# Shaping a minibinder against a peptidase C39 domain

The surface covered by this binder belongs to a peptidase C39 domain-containing protein from Rhizobiaceae. It is made mostly of loops, with a few helical residues alongside, and it mixes nonpolar, polar and charged side chains.

Target sequence: MSLRQPGQVRFPFHSQLPRDDGCGVRVLQMLTGMTYDQVAAMVDWGERSVHYTRWDDVCRVLRSLGWPIGAPIRTSEWSDIQGVAVVHVDGDHFLLYDSVNRLFYDPGEPEGPAVVTSHTPTSYLTVQPGERAPAR

The binder has 68 residues and meets this surface with two helices.

Starting sequence: MTAEERREILAFEHYRRYLEERGGAGATFSPEDYAAFRAEFLEWYDRQERRRIARLRRRGLLHLLARR

The two are predicted to dock like this:
């Protein structure tokens, strides 16, 4: 079975644009289907003058949307990551990884999802996309 | 398609997304605006490629560029 089948691309791709530090915002767009502005409005930027997110920002957005998530887990190996995950790579960047289809949705790679990455994971958070947060 | 042609297509595709995010369906193409965006996009794109290569070189994984 080819991993390049059209049905294996599960998320709309949102790359960063020039001067855009919002890789975490872009990952959240890909997971939620929300606009950039909608996601950015959910983050408490505090003193930040650019949209560089931390894990606390990512987790707070997902929890406020009702997603059942745990806490980020440290790793240095892609093989440790199962399912779909938000991944912090090289200590400074976020991407979305689908381990089932081995596709990297990297906001810093404008050509789209890829089967390889130059990055090394530093921590990850498994998510359950397509399974809605429990009804409230 | 050549690498240069691919870069030009990507620049234009990303300009369309930039317009959509800035002004929605009402944003209009401007040759001067595009020329400025394109220059900035290509500089950013080339920088990302250099960073990718540097990361792969540090890991001894340059062979992965051939597989894409």
């Amino acid at each position: 079975m080819s991993l390049r089948q059209p049905g294996q691309v599960r998320f709309p791709f949102h790359s960063q644009l020039p001067r855009d530090d919002g890789c975490g915002v872009r990952v959240l767009q890909m997971l939620t289907g929300m606009t950039y502005d909608q996601v950015a409005a959910m983050v408490d930027w505090g003193e930040r003058s650019v949209h560089y997110t931390r894990w606390d920002d990512v987790c707070r957005v997902l929890r406020s949307l009702g997603w059942p998530i745990g806490a980020p887990i440290r790793t240095s190996e892609w093989s440790d990551i199962q399912g779909v995950a938000v991944v912090h790579v090289d200590g400074d960047h976020f991407l979305l990884y689908d381990s089932v289809n081995r596709l990297f949705y990297d906001p810093g790679e404008p050509e789209g999802p890829a089967v390889v990455t130059s990055h090394t994971p530093t921590s990850y958070l498994t998510v359950q996309p397509g399974e809605r947060a429990p009804a409230r | 398609m050549t690498a240069e042609e691919r870069r030009e297509i990507l620049a234009f595709e990303h300009y369309r997304r930039y317009l959509e995010e800035r002004g929605g369906a009402g944003a209009t193409f401007s040759p001067e605006d595009y020329a400025a965006f394109r220059a900035e996009f290509l500089e950013w794109y080339d920088r990302q490629e250099r960073r990718r290569i540097a990361r792969l070189r540090r890991r001894g994984l340059l062979h992965l560029l051939a597989r894409r």

All structures and binding changes here come from computation, and none is confirmed by measurement. Each mutant is built from, and compared with, the best design so far, called the baseline.

## 1. Arg6Ile, Arg55Glu and Arg59Tyr

For Arg6Ile, Arg55Glu and Arg59Tyr together, the predicted verdict is a large loss. In the starting design, binder Arg6 rests against target Glu111, while binder Arg55 and Arg59 hydrogen-bond to target Ser118 and His119. The mutant cannot be placed reliably on the target, so its contacts are unknown. Removing these arginines and adding an acid plausibly suits this partly acidic region poorly, but no single mutation can be blamed.

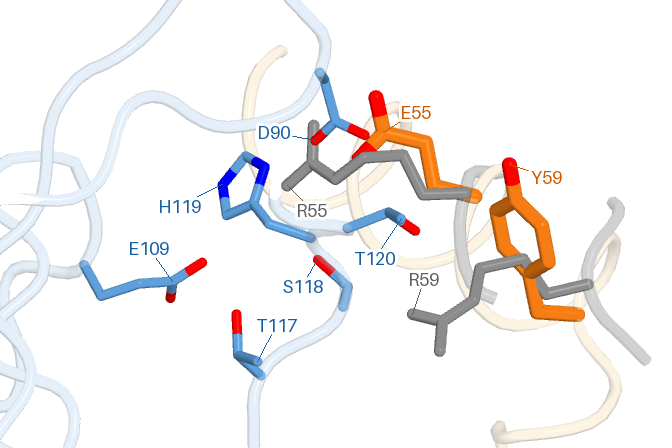
Arg55Glu and Arg59Tyr are overlaid on the baseline pose near target Glu109, Ser118 and His119, with old side chains gray, new ones orange and target residues blue. Dashes in these pictures mark polar contacts in a single prediction; a bond that most other predictions lack is treated as absent in the text.

## 2. Trp44Phe

The predicted outcome of Trp44Phe is an improvement. On binder helix 2, tryptophan lies against target Gln16, Pro18, Gly108 and Pro110. Phenylalanine keeps only Pro110 in this model, but binder Gln48 gains a hydrogen bond to the backbone of target Gly108. The smaller ring may let its neighbor approach the loop in this particular design. Phe44 enters the baseline.

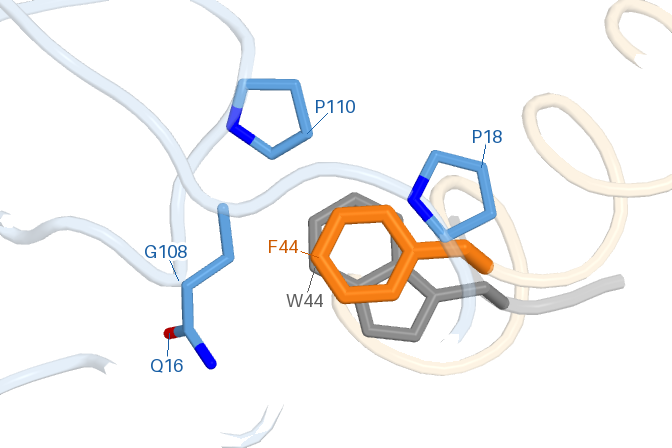
Trp44Phe is shown with target Gln16, Pro18, Gly108 and Pro110.

## 3. Glu21Gln, Phe44Leu and Arg52Tyr

The expected effect of Glu21Gln, Phe44Leu and Arg52Tyr on affinity is strongly detrimental. In the baseline, binder Glu21 forms a salt bridge with target Arg26, binder Arg52 forms one with target Glu109, and binder Phe44 touches target Pro110. The mutations remove both charges and the ring at position 44, and no dependable bound arrangement emerges. Any of these losses could contribute.

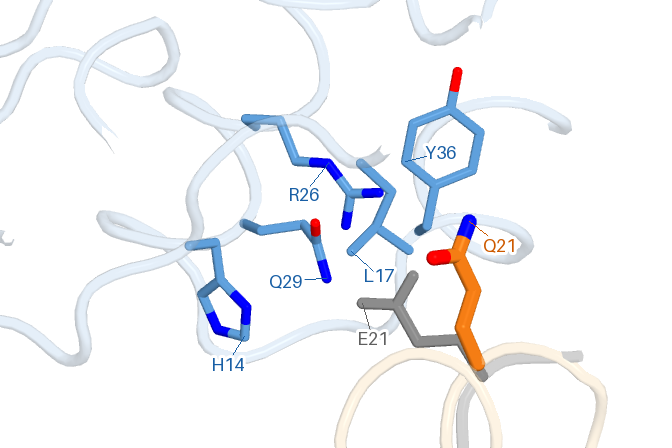
Glu21Gln is overlaid on the baseline pose beside target Leu17, Arg26, Gln29 and Tyr36.

## 4. Glu40Tyr and Phe44Thr

According to the prediction, the mutant with Glu40Tyr and Phe44Thr binds worse than the baseline. Binder Tyr40 lies against target Pro18 and Arg19 but cannot reproduce the glutamate's salt bridge to Arg19. The small, polar Thr44 gives up target Pro110 and finds no lasting partner. Binder Gln48 also loses its bond to target Gly108, and binder Arg55 releases target His119, suggesting that the disturbance spreads along helix 2.

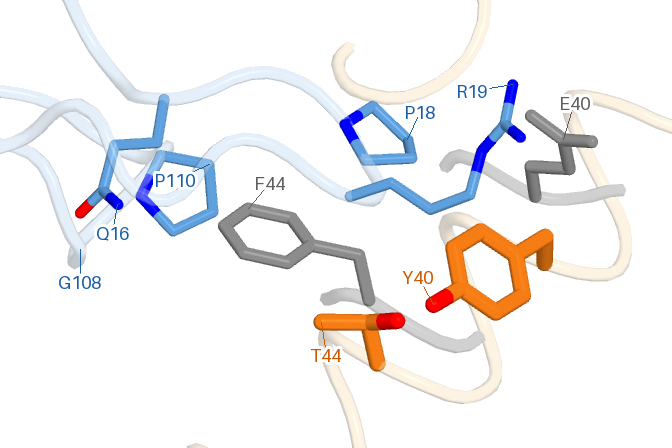
Glu40Tyr and Phe44Thr appear with target Gln16, Pro18, Arg19, Gly108 and Pro110.

## 5. Glu40Asp, Leu56Phe and Ala66Asp

Next to the baseline, the mutant with Glu40Asp, Leu56Phe and Ala66Asp is predicted to bind better. Binder Asp40, though shorter, keeps both the contact with target Pro18 and the salt bridge to target Arg19. The larger Phe56 reaches target Thr117 as well as Ser118. Position 66, in the binder's tail, has no regular contact before or after.

Elsewhere, binder Arg68 gains contact with target Glu111 and a backbone-to-backbone hydrogen bond with target Val115. Less favorably, target Glu109 loses its salt bridge to binder Arg52 and now sits near the like charge of binder Glu49. The wider coverage may outweigh these costs. The gain belongs to the set, and all three mutations are carried forward.

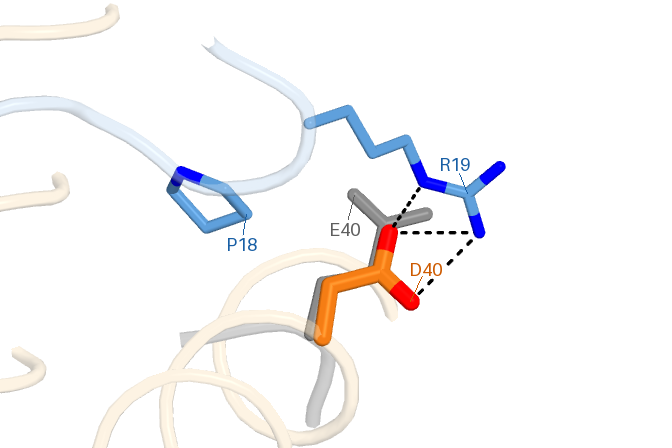
Glu40Asp is shown beside target Pro18 and Arg19.

## 6. Leu42Asn and Arg52Lys

For Leu42Asn with Arg52Lys, the computed verdict is neutral. Binder position 42 does not engage the target with either side chain. Arg52 only grazes target Glu109 and Ser118, whereas Lys52 forms a salt bridge with Glu109. Binder Arg17 takes over from binder Tyr18 against target Leu17, but binder Phe41 leaves target Pro18 and binder Arg68 loses its bond to target Val115. These changes may cancel, and neither mutation is kept.

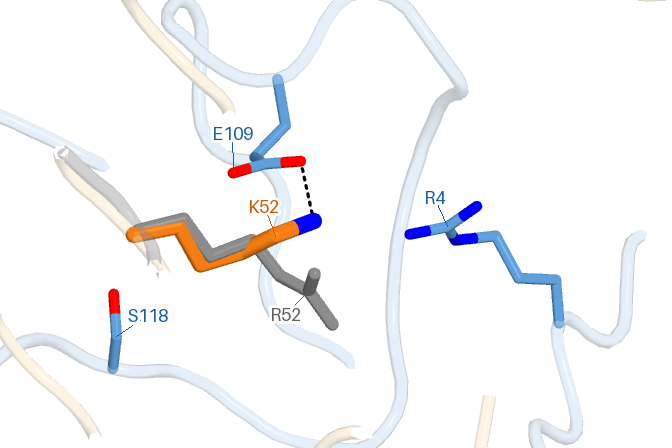
Arg52Lys is drawn with target Arg4, Glu109 and Ser118.

## 7. Arg17Val and Leu42Asn

The modelled outcome of Arg17Val with Leu42Asn is improved engagement of the target. On binder helix 1, Arg17 hydrogen-bonds to target Ser15 but also brings its positive charge close to target Arg26. Valine gives up that bonding and sits against target Leu17. Binder Glu21 gains contact with target Tyr36, while binder Tyr18 and Phe41 leave target Leu17 and Pro18, respectively.

Exchanging charge repulsion for a nonpolar contact is a plausible explanation, since Asn42 again has no consistent partner on the target. Neither mutation is tested alone, however. Both join the baseline.

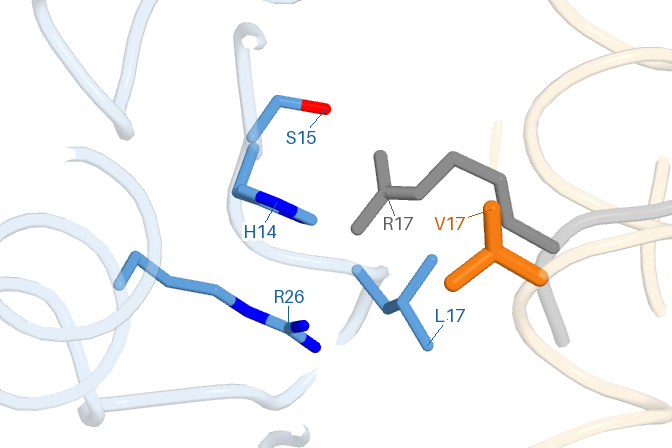
Binder Arg17Val is shown with target His14, Ser15, Leu17 and Arg26.

## 8. His14Tyr

Essentially no effect on affinity is expected from His14Tyr. Both rings, projecting from binder helix 1, rest on target Leu17 and Pro110. Histidine hydrogen-bonds to target Ser15, while tyrosine touches that serine and bonds to the backbone of Pro110 instead. This looks like an even exchange, and the baseline keeps histidine.

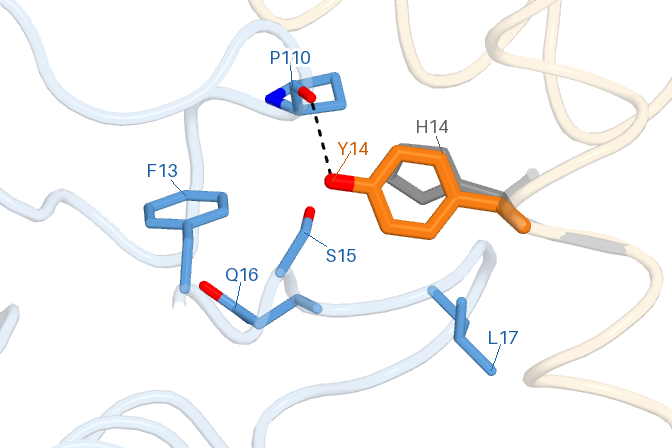
Binder His14Tyr appears among target Phe13, Ser15, Gln16, Leu17 and Pro110.

## 9. Phe37Leu, Phe41Leu and Arg55Glu

According to the prediction, the mutant with Phe37Leu, Phe41Leu and Arg55Glu binds far worse than the baseline. Binder Phe37 and Phe41 normally cover target Pro18 and Pro110, respectively. In this baseline, binder Arg55 forms a salt bridge with target Glu109 besides bonding to target Ser118 and His119. The mutant has no trustworthy docked structure. Poorer cover of the prolines and repulsion from Glu109 are both reasonable suspects, but they cannot be separated.

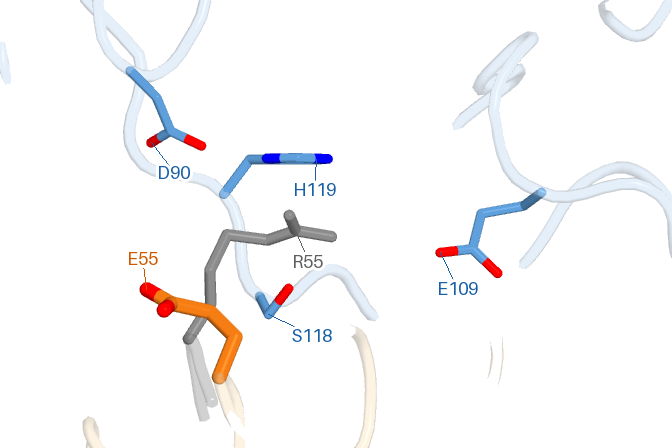
Arg55Glu is shown with target Asp90, Glu109, Ser118 and His119.

## 10. Phe44Trp

Next to the baseline, the Phe44Trp mutant is predicted to bind about equally well. Binder Phe44 by now touches target Gln16, Pro18 and Pro110, and tryptophan adds Gly108. Binder His14 and Phe41 gain packing against target Ser15 and Pro18, respectively, and binder Arg68 forms a salt bridge with target Glu111. Extra contacts evidently need not improve predicted binding. Phenylalanine stays, although its earlier advantage seems to depend on the surrounding sequence.

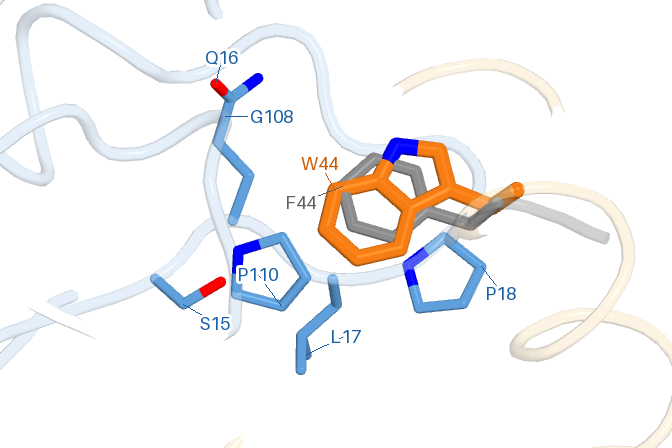
Phe44Trp is drawn with target Gln16, Pro18, Gly108 and Pro110.

## 11. Arg59Phe

For Arg59Phe, the predicted verdict is a loss. Late in binder helix 2, Arg59 donates hydrogen bonds to the backbone of target Thr117, Ser118 and His119. A phenyl ring has no such donors and merely brushes target Thr120. Binder Arg67 also leaves target Val116. Target Glu109 regains its salt bridge with binder Arg52 and is no longer close to binder Glu49, but this apparently does not compensate.

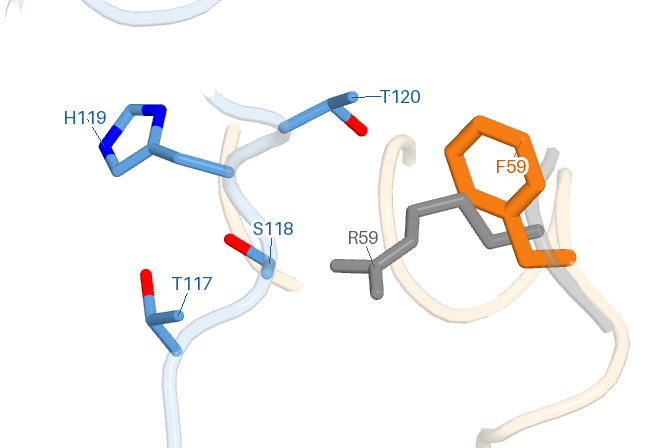
Arg59Phe appears beside target Thr117, Ser118, His119 and Thr120.

## 12. Arg59Tyr

The computed outcome of Arg59Tyr is weaker engagement of the target. Tyrosine offers a hydroxyl, yet it makes only glancing contact with target Asp90, Ser118 and Thr120 and replaces none of the arginine's backbone bonds. Both aromatic substitutions suggest that this loop favors a flexible donor able to reach its carbonyls. The binder keeps Arg59.

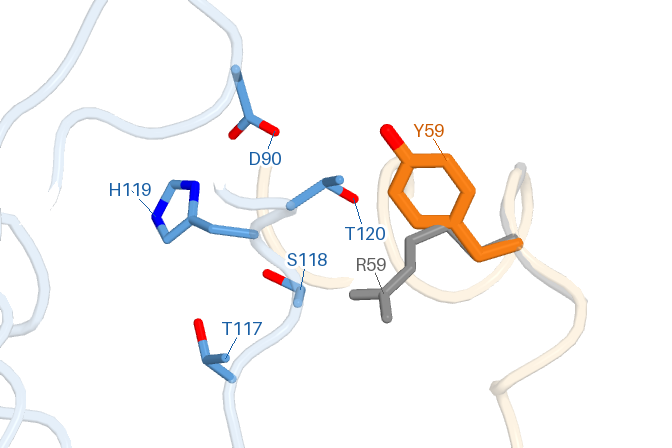
Arg59Tyr is shown with target Asp90 and Thr117 through Thr120.

## 13. Glu21Ile, Phe44Asn and Arg52Tyr

The predicted effect of Glu21Ile, Phe44Asn and Arg52Tyr on affinity is severely detrimental. In the baseline, binder Glu21 pairs with target Arg26 and leans on target Tyr36, while binder Phe44 covers target Gln16, Pro18 and Pro110. Binder Arg52 has only marginal contact. The mutant's placement is too uncertain to interpret. Loss of the acid and the ring could explain the result, though Tyr52 may also play a part.

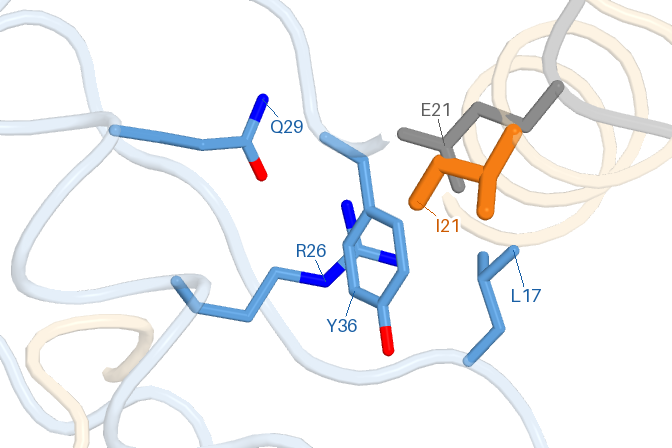
Glu21Ile is overlaid on the baseline pose near target Leu17, Arg26, Gln29 and Tyr36.

## 14. Arg67Val

According to the prediction, the Arg67Val mutant binds much as the baseline does. Either side chain in the binder's tail rests against target Val116, so this contact probably needs only some hydrocarbon surface. Binder Phe41 regains target Pro18, and binder Glu49 is no longer near target Glu109, with no clear net benefit. The mutation is not retained.

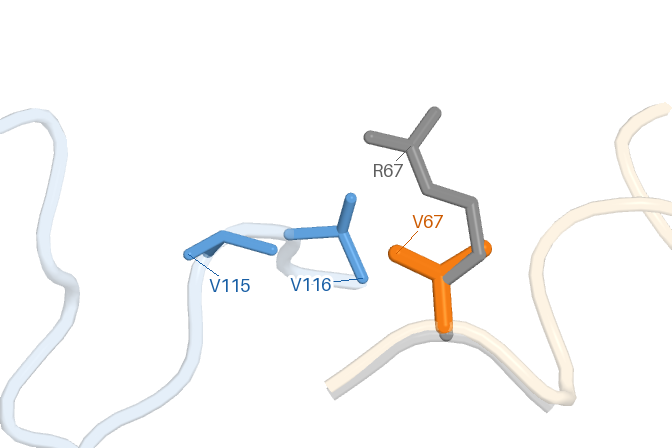
Arg67Val is drawn beside target Val115 and Val116.

## 15. Phe44Ile

Next to the baseline, the Phe44Ile mutant is expected to bind worse. Isoleucine keeps target Pro18 but loses Gln16 and Pro110. Binder Gln48 loses its bond to target Gly108, and binder Arg55 loses its salt bridge to target Glu109 and its hydrogen bond to target His119. Hydrophobicity alone seems insufficient here: a broad aromatic ring can span the two target loops, which the branched side chain fails to do.

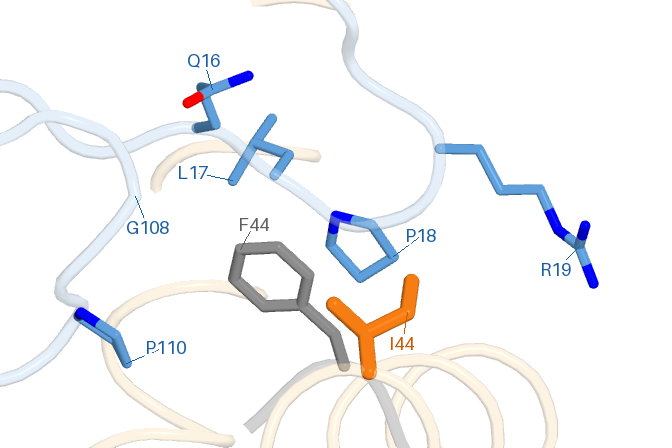
Phe44Ile appears with target Gln16 through Arg19, Gly108 and Pro110.

## 16. Asp40Phe and Arg52Leu

For Asp40Phe with Arg52Leu, the modelled verdict is a large loss. Binder Asp40 touches target Pro18 and pairs with target Arg19, whereas binder Arg52 only skims target Glu109 and Ser118. No convincing complex is obtained for the mutant. Losing the acid is a plausible cause, consistent with mutant 4, but both mutants carry a second mutation that could contribute.

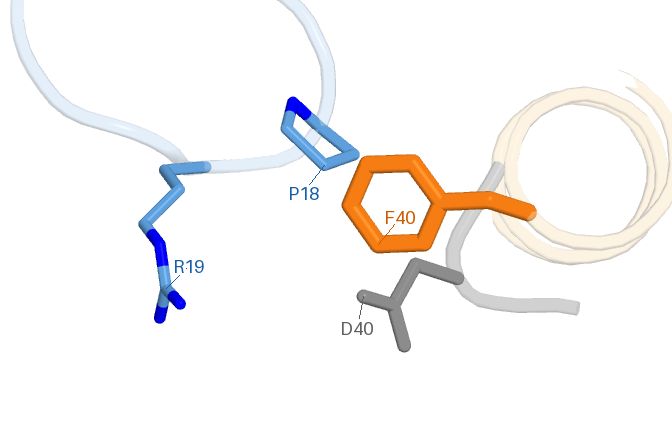
Asp40Phe is shown beside target Pro18 and Arg19.

## What the target wants from a binder

The best design is mutant 7, which is predicted to bind far better than the start and has a confidently modelled interface. It carries Arg17Val, Glu40Asp, Leu42Asn, Trp44Phe, Leu56Phe and Ala66Asp.

Final sequence: MTAEERREILAFEHYRVYLEERGGAGATFSPEDYAAFRADFNEFYDRQERRRIARFRRRGLLHLLDRR

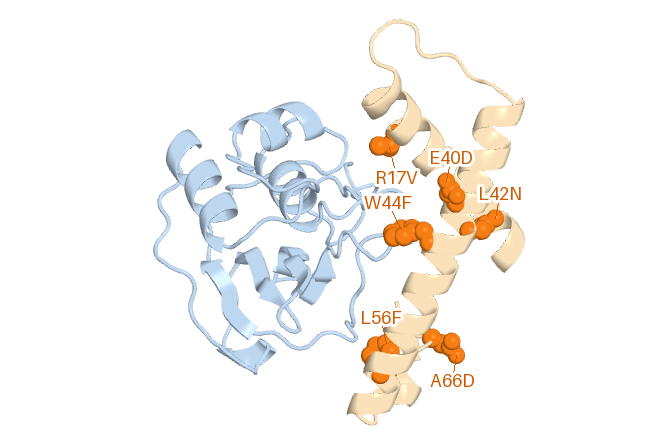
The whole final complex shows the target in pale blue and the binder in pale orange, with side chains that differ from the start as orange spheres.

At the center, the predictions favor aromatic cover for target Pro18 and Pro110, supplied by binder Phe37, Phe41, Phe44 and Tyr45. Position 44 gives the clearest evidence: phenylalanine and tryptophan both serve in the final background, while isoleucine falls short. Single mutations also support arginine over aromatic rings at binder position 59, where it bonds to the backbone of target Thr117 through His119.

Around this center, the predictions favor complementary charges, although that evidence comes from combined mutations. Acids at binder positions 21 and 40 meet target Arg26 and Arg19, respectively, and binder Arg55 meets target Glu109. The favored design also sets binder Val17 against target Leu17 and binder Phe56 against target Thr117 and Ser118. The binder tolerates tyrosine at position 14 and valine at 67.

On the same predicted evidence, avoid small or aliphatic side chains at binder position 44 and aromatic ones at 59. Be wary of removing the acids at 21 and 40, reversing the charge at 55, or placing a positive charge beside target Arg26.